Scientist: A tyrosine sits on a strand of this DUF2147 domain-containing protein from Azospirillum, in a site that also has polar and hydrophobic loops. The starting design is a 70-residue minibinder that meets it with two helices.

The target sequence is: MTASPASAAPQDAFGVWLTANREAAIEVQPCGAKACGRLVWYLEKRSGPDAGLDSKNPSPEQRSRRLCGITMLGGFAPTATGWESGWVYDPESGNTYSGTMEPDGPDRLRLRGYVGIPLLGRTEVWTRASADQQRCK

The starting binder is: DDDQPDTIEKFMEELRGRTKKAIKLTEKKLKKGDYKSEKAEEADKKLLKQFYKALKDVLKMQKGQAERNQ

Predicted structure:
Amino acid sequence: MTASPASAAPQDAFGVWLTANREAAIEVQPCGAKACGRLVWYLEKRSGPDAGLDSKNPSPEQRSRRLCGITMLGGFAPTATGWESGWVYDPESGNTYSGTMEPDGPDRLRLRGYVGIPLLGRTEVWTRASADQQRCK
Amino acid sequence: DDDQPDTIEKFMEELRGRTKKAIKLTEKKLKKGDYKSEKAEEADKKLLKQFYKALKDVLKMQKGQAERNQ
């Protein structure tokens, strides 16, 4: 019984992942035929009235929403090995990028962010969170 | 200074730099015109259009981010 060559399936992207700098955890789940991801933990570095809030959101009416639980990955369409053409919202900058997700074994997820075309993008490797990963309320 | 953690501002600056470099290299190739086929030349023209659009989008995102920070 041989291990499959490094072939991934889209459902391998589901679960809770730590970002490359380990300052956030994102839970990736099915969202209908697409995939999406929620921010379920992050290291809050701010200490003022904006702490905990999505204060950099480009829509003023969204700036008072709490960061915990926001959907920050969405619209990802399945491919043979992962997910493509999704959007990635970064609450630190308020920017939204395009993205792909490609599982890389059971405990790694390659997330590529780009503007325009993927060729000019940057890939981060997220690691599967442990069962005791802290979560926000 | 040279061991800074990754930040979103550095990601956008890196993307802008990569896009500008890709534009410069592609324009140089198109000006030189040493293509083995019309199809290869047309692919580079199409790619150049995509790079210009990407640069415009990156600059717009950087401007919006700067405005939200002030």
């Amino acid at each position: 019984m041989t291990a499959s060559p490094a072939s991934a399936a889209p459902q391998d992207a589901f679960g809770v992942w730590l970002t490359a700098n380990r300052e956030a955890a994102i839970e990736v789940q099915p969202c209908g035929a697409k995939a999406c991801g929620r921010l379920v933990w992050y290291l809050e570095k701010r200490s003022g009235p904006d702490a905990g809030l999505d204060s950099k959101n480009p829509s003023p009416e969204q700036r008072s929403r709490r960061l915990c639980g926001i959907t920050m990955l969405g619209g990802f369409a399945p491919t043979a090995t992962g997910w493509e053409s999704g959007w990635v919202y970064d609450p630190e900058s308020g920017n939204t990028y395009s993205g792909t997700m490609e599982p890389d074994g059971p405990d790694r997820l390659r997330l590529r962010g780009y503007v325009g075309i993927p060729l000019l993008g940057r890939t981060e490797v997220w690691t599967r969170a442990s069962a005791d990963q802290q979560r926000c309320k | 200074d040279d061991d800074q953690p990754d930040t979103i501002e550095k990601f956008m600056e890196e993307l802008r730099g990569r896009t500008k470099k890709a534009i410069k290299l592609t324009e140089k190739k198109l000006k030189k015109g040493d293509y083995k086929s019309e199809k290869a030349e047309e692919a580079d023209k199409k790619l150049l259009k995509q790079f210009y659009k990407a640069l415009k989008d990156v600059l717009k995102m950087q401007k919006g981010q700067a405005e939200r920070n002030q």

Colleague: All the structures and binding effects here are computed, and it would take experiments to confirm them.

Scientist: The first round is F11V, in the binder's first helix, where F11 rests against the target's Y97 and R122. What happens?

Colleague: It ranks lower than the start, and the model cannot place it with confidence. Valine probably lacks the reach and broad face that a ring offers to tyrosine and arginine.

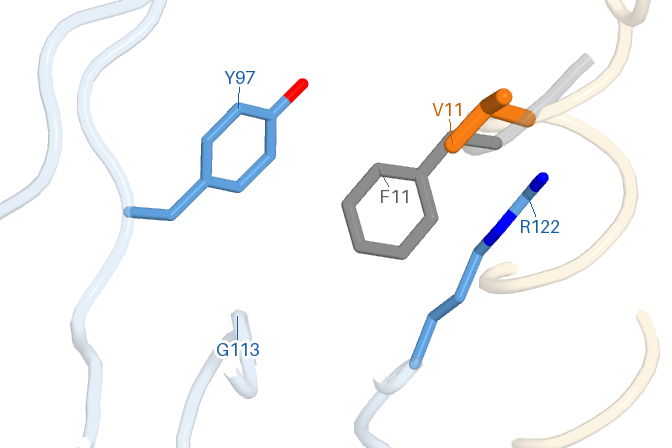
F11V beside target Y97, G113 and R122, with the old side chain gray, the new one orange and target residues blue. Here and below, any dashes link polar atoms that lie close in one sampled model; the discussion ignores those that don't recur across predictions.

Scientist: What about R68K? In the second helix, R68 hydrogen-bonds to target N95 and the backbone of K56 and S93, and lies against P58 and G94.

Colleague: Predicted binding is far weaker, with no reliable pose. Lysine keeps the charge, which suggests that arginine's flat, branched array of hydrogen-bond donors is what counts.

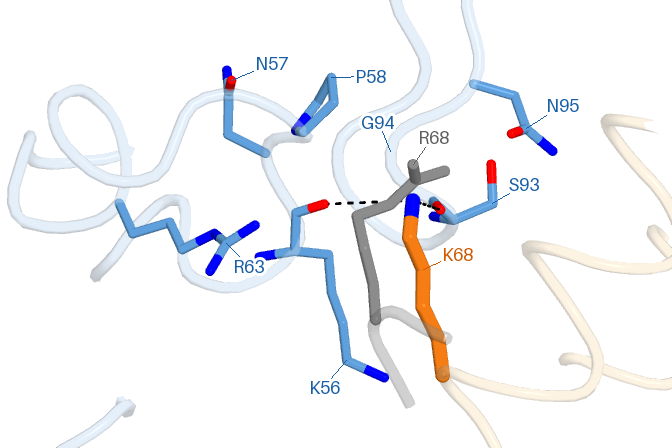
R68K with target K56, P58, S93, G94 and N95.

Scientist: And R18L/R68P? Besides R68, that replaces the first helix's R18, which bonds to the backbone of target G121 near the positive R112.

Colleague: The pair ranks far lower, and its placement is uncertain. Proline cannot donate arginine's hydrogen bonds and may distort the helix, though the two mutations' effects cannot be separated.

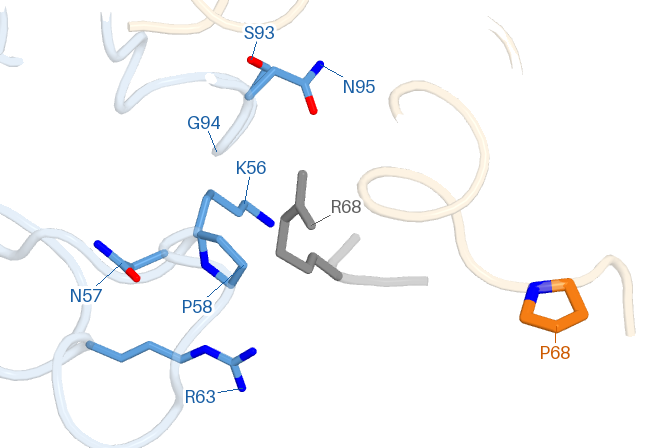
R68P, with the variant overlaid on the earlier pose, near target K56, S93 and N95.

Scientist: How does I8P fare? I8 sits early in the first helix, touching target S93.

Colleague: It ranks higher and becomes the working design. P8 touches both E92 and S93 on the target. Proline is often comfortable at the start of a helix, and its compact ring may fit this loop better.

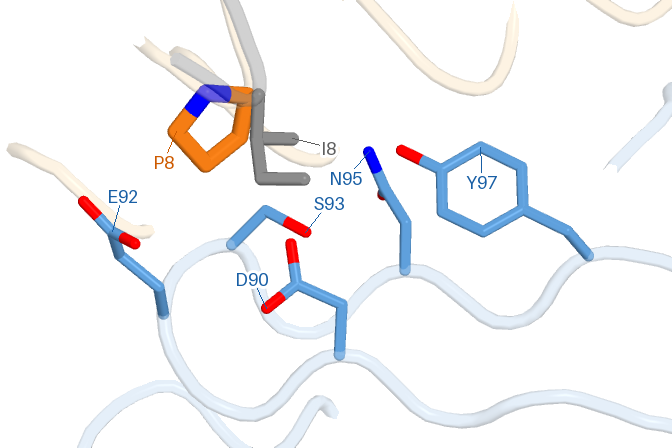
I8P with target D90, E92, S93, N95 and Y97.

Scientist: With P8 in place, what does R68W do to the position facing target K56, S93 and N95?

Colleague: It gives a far poorer predicted binder with no dependable pose. Tryptophan is flat, but presumably too bulky and too short of donors to stand in for arginine.

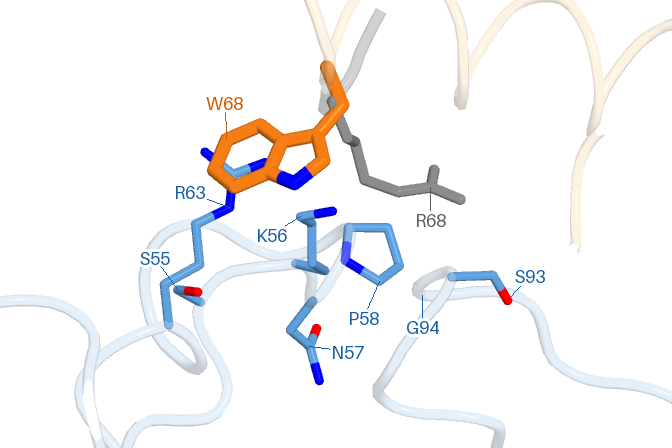
R68W with target K56, P58, S93 and G94.

Scientist: Next is Q65E/R68K. Q65, a turn from R68, touches target S93 and, like R68, hydrogen-bonds to N95.

Colleague: By the model, this is much less likely to bind, and its pose is unresolved. R68K was already very costly alone, so the share due to Q65E is unknown.

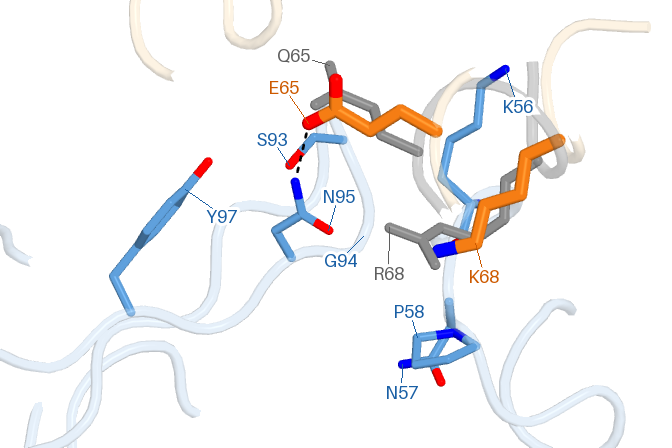
Q65E/R68K with target K56, S93, N95 and Y97.

Scientist: What if R68Q puts an amide where arginine bonds to the target's backbone?

Colleague: That ranks far below the working design, without a trustworthy pose. Glutamine can donate hydrogen bonds, but it is probably too short to span the same partners.

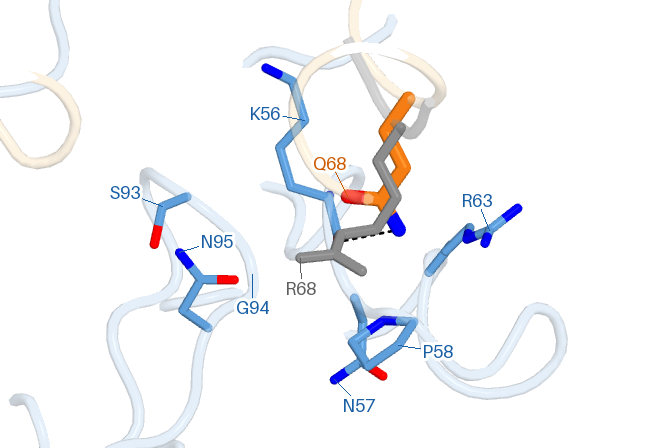
R68Q with target K56, P58, S93 and N95.

Scientist: And R68E, reversing the charge beside target K56 and S93?

Colleague: Predicted binding is much weaker, and no clear arrangement emerges. Glutamate has no donor for backbone carbonyl oxygens and would likely repel them.

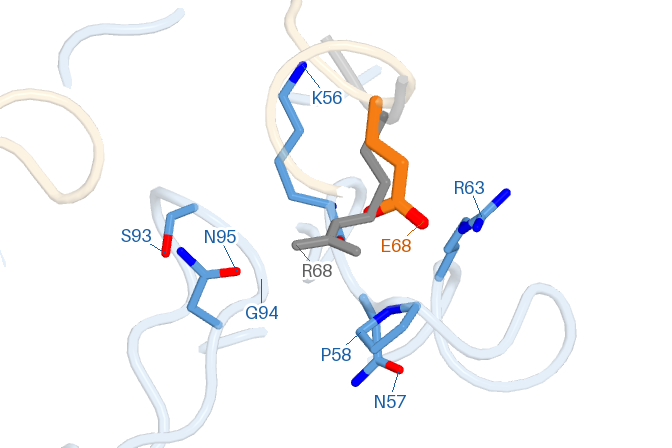
R68E, with the variant overlaid on the earlier pose, near target K56, S93 and N95.

Scientist: M61Q changes a second-helix methionine that lies against target N95, Y97 and V115. What comes of it?

Colleague: A far poorer predicted binder, which the model cannot seat confidently. A polar amide is plausibly a bad match for the tyrosine ring and valine.

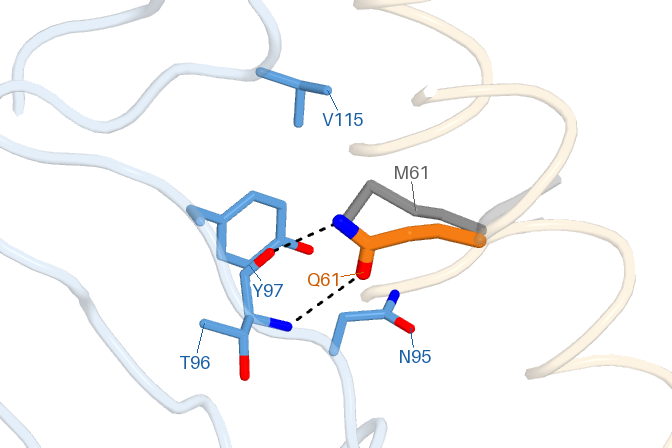
M61Q with target N95, T96, Y97 and V115.

Scientist: Then D3L/Q50M. D3, in a binder loop, only grazes target R122, while Q50 in the second helix meets I117.

Colleague: The ranking is about the same, so neither is kept. L3 finds no lasting contact, and M50 meets I117 as glutamine does, apparently adding little.

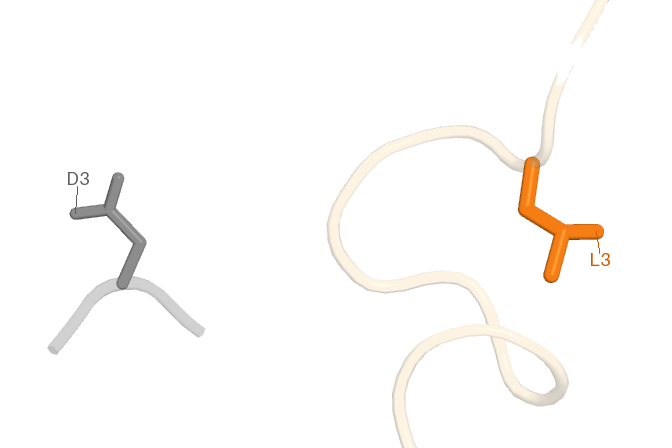
D3L, with the old binder overlaid on the new pose and no target residue near enough to draw.

Scientist: What about D34E/N69D? The binder's loop residue D34 has no regular partner, and N69 in the second helix hydrogen-bonds to target K56.

Colleague: Predicted binding is essentially unchanged, and the working design stands. E34 stays unpaired, while D69 forms a salt bridge with K56. That may be worth no more than the hydrogen bond, since water competes for charged groups.

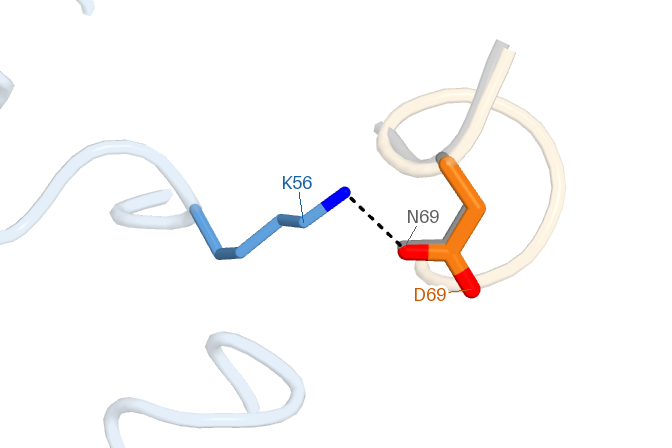
N69D with target K56.

Scientist: How does R68H do, in place of the arginine that links target K56, S93 and N95?

Colleague: It is far less likely to bind, by the model, and has no convincing pose. Histidine offers a flat ring with nitrogens, but probably cannot reach far enough.

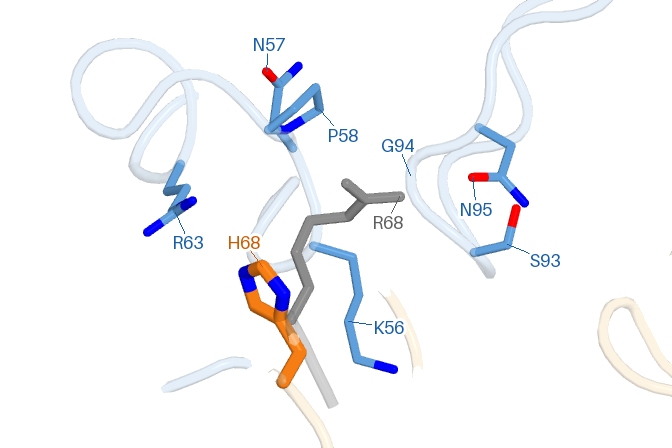
R68H with target K56, P58, S93, G94 and N95.

Scientist: M12L/L25E alters the first helix. M12 leans on target Y97, and L25 has no consistent contact with the target.

Colleague: This is a better predicted binder, and both mutations join P8 in the working design. L12 still leans on Y97 and E25 gains no partner, so the contacts don't explain it. Leucine's lower flexibility or a more polar surface might help, but neither mutation is tested alone.

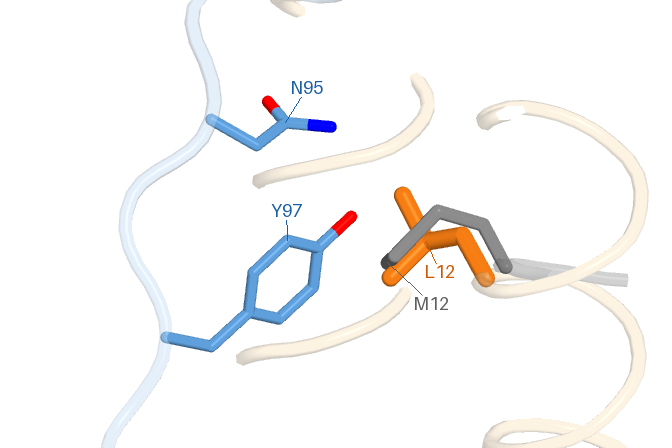
M12L with target N95 and Y97.

Scientist: And R18H? In the working design, R18 sits near the target's R112 and R122, which share its positive charge.

Colleague: It ranks about level, so R18 stays. H18 has no persistent contact, while binder L15 loses target G121 and binder M61 loses N95. Relief from repulsion may be offset by those losses.

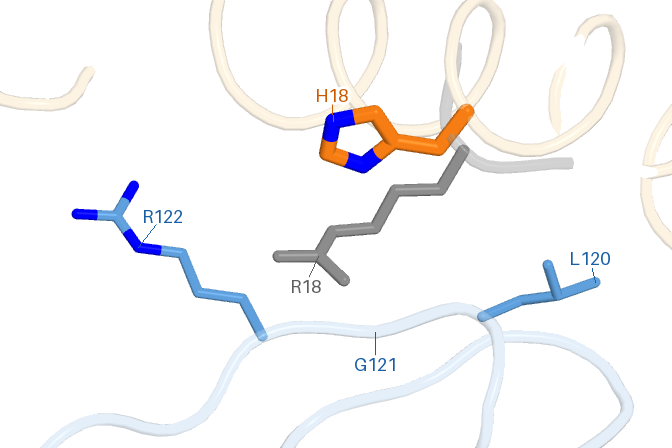
R18H with target L120, G121 and R122.

Scientist: M61Q comes up again, now alongside L12 and E25, with M61 still against target N95, Y97 and V115. What is the result?

Colleague: Predicted binding is far weaker here too. Q61 touches N95 and hydrogen-bonds to the backbone of target T96, but no longer meets Y97 or V115. The new bond seems not to repay the lost hydrophobic packing.

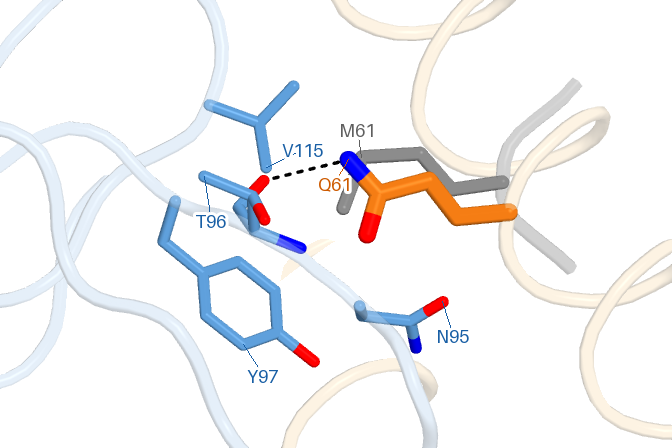
M61Q with target N95, T96, Y97 and V115.

Scientist: What does A22Y do? A22, in the first helix, only brushes target L120.

Colleague: It ranks higher and is carried forward. Y22 lies against the target's L119 and L120, although binder L15 loses its contact with G121. The ring probably covers hydrophobic surface that alanine cannot reach.

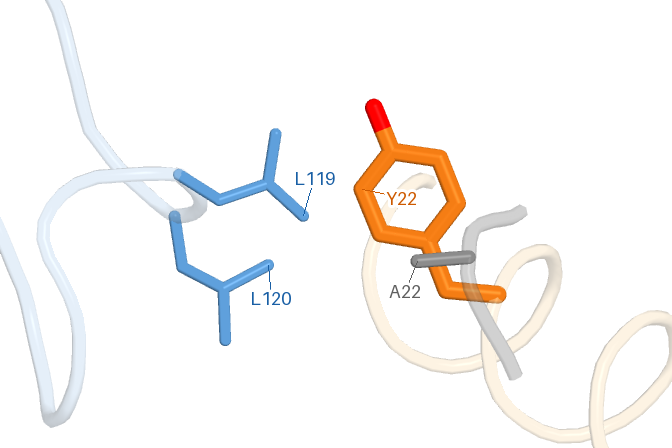
A22Y with target L119 and L120.

Scientist: Which design is best overall?

Colleague: The one carrying I8P/M12L/A22Y/L25E, which ranks far higher than the start and has a confidently predicted interface.

Its sequence is: DDDQPDTPEKFLEELRGRTKKYIKETEKKLKKGDYKSEKAEEADKKLLKQFYKALKDVLKMQKGQAERNQ

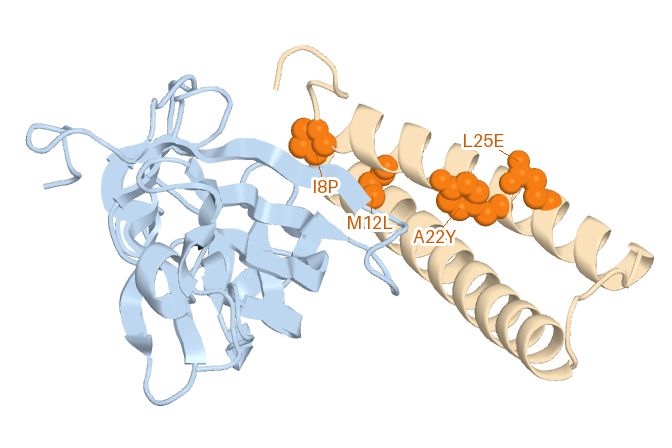
The whole final complex, with the target pale blue, the binder pale orange and the side chains of I8P/M12L/A22Y/L25E as orange spheres.

Scientist: So what does this target want from a binder?

Colleague: The predictions favor arginine at binder position 68, bonding to target N95 and the backbone of K56 and S93. Every replacement tried ranks far lower, even lysine. Around target Y97 they favor nonpolar packing from an aromatic ring at 11 and methionine at 61, with leucine at 12 supported only together with E25. They also favor proline at 8 against target E92 and S93, and a large ring at 22 on L119 and L120, where binder F51 also sits.

By the model, the things to avoid are replacing R68, shrinking F11 to valine and trading M61's packing for a polar bond. Adding a salt bridge at 69 or removing the like charge at 18 brings no clear predicted gain in these variants.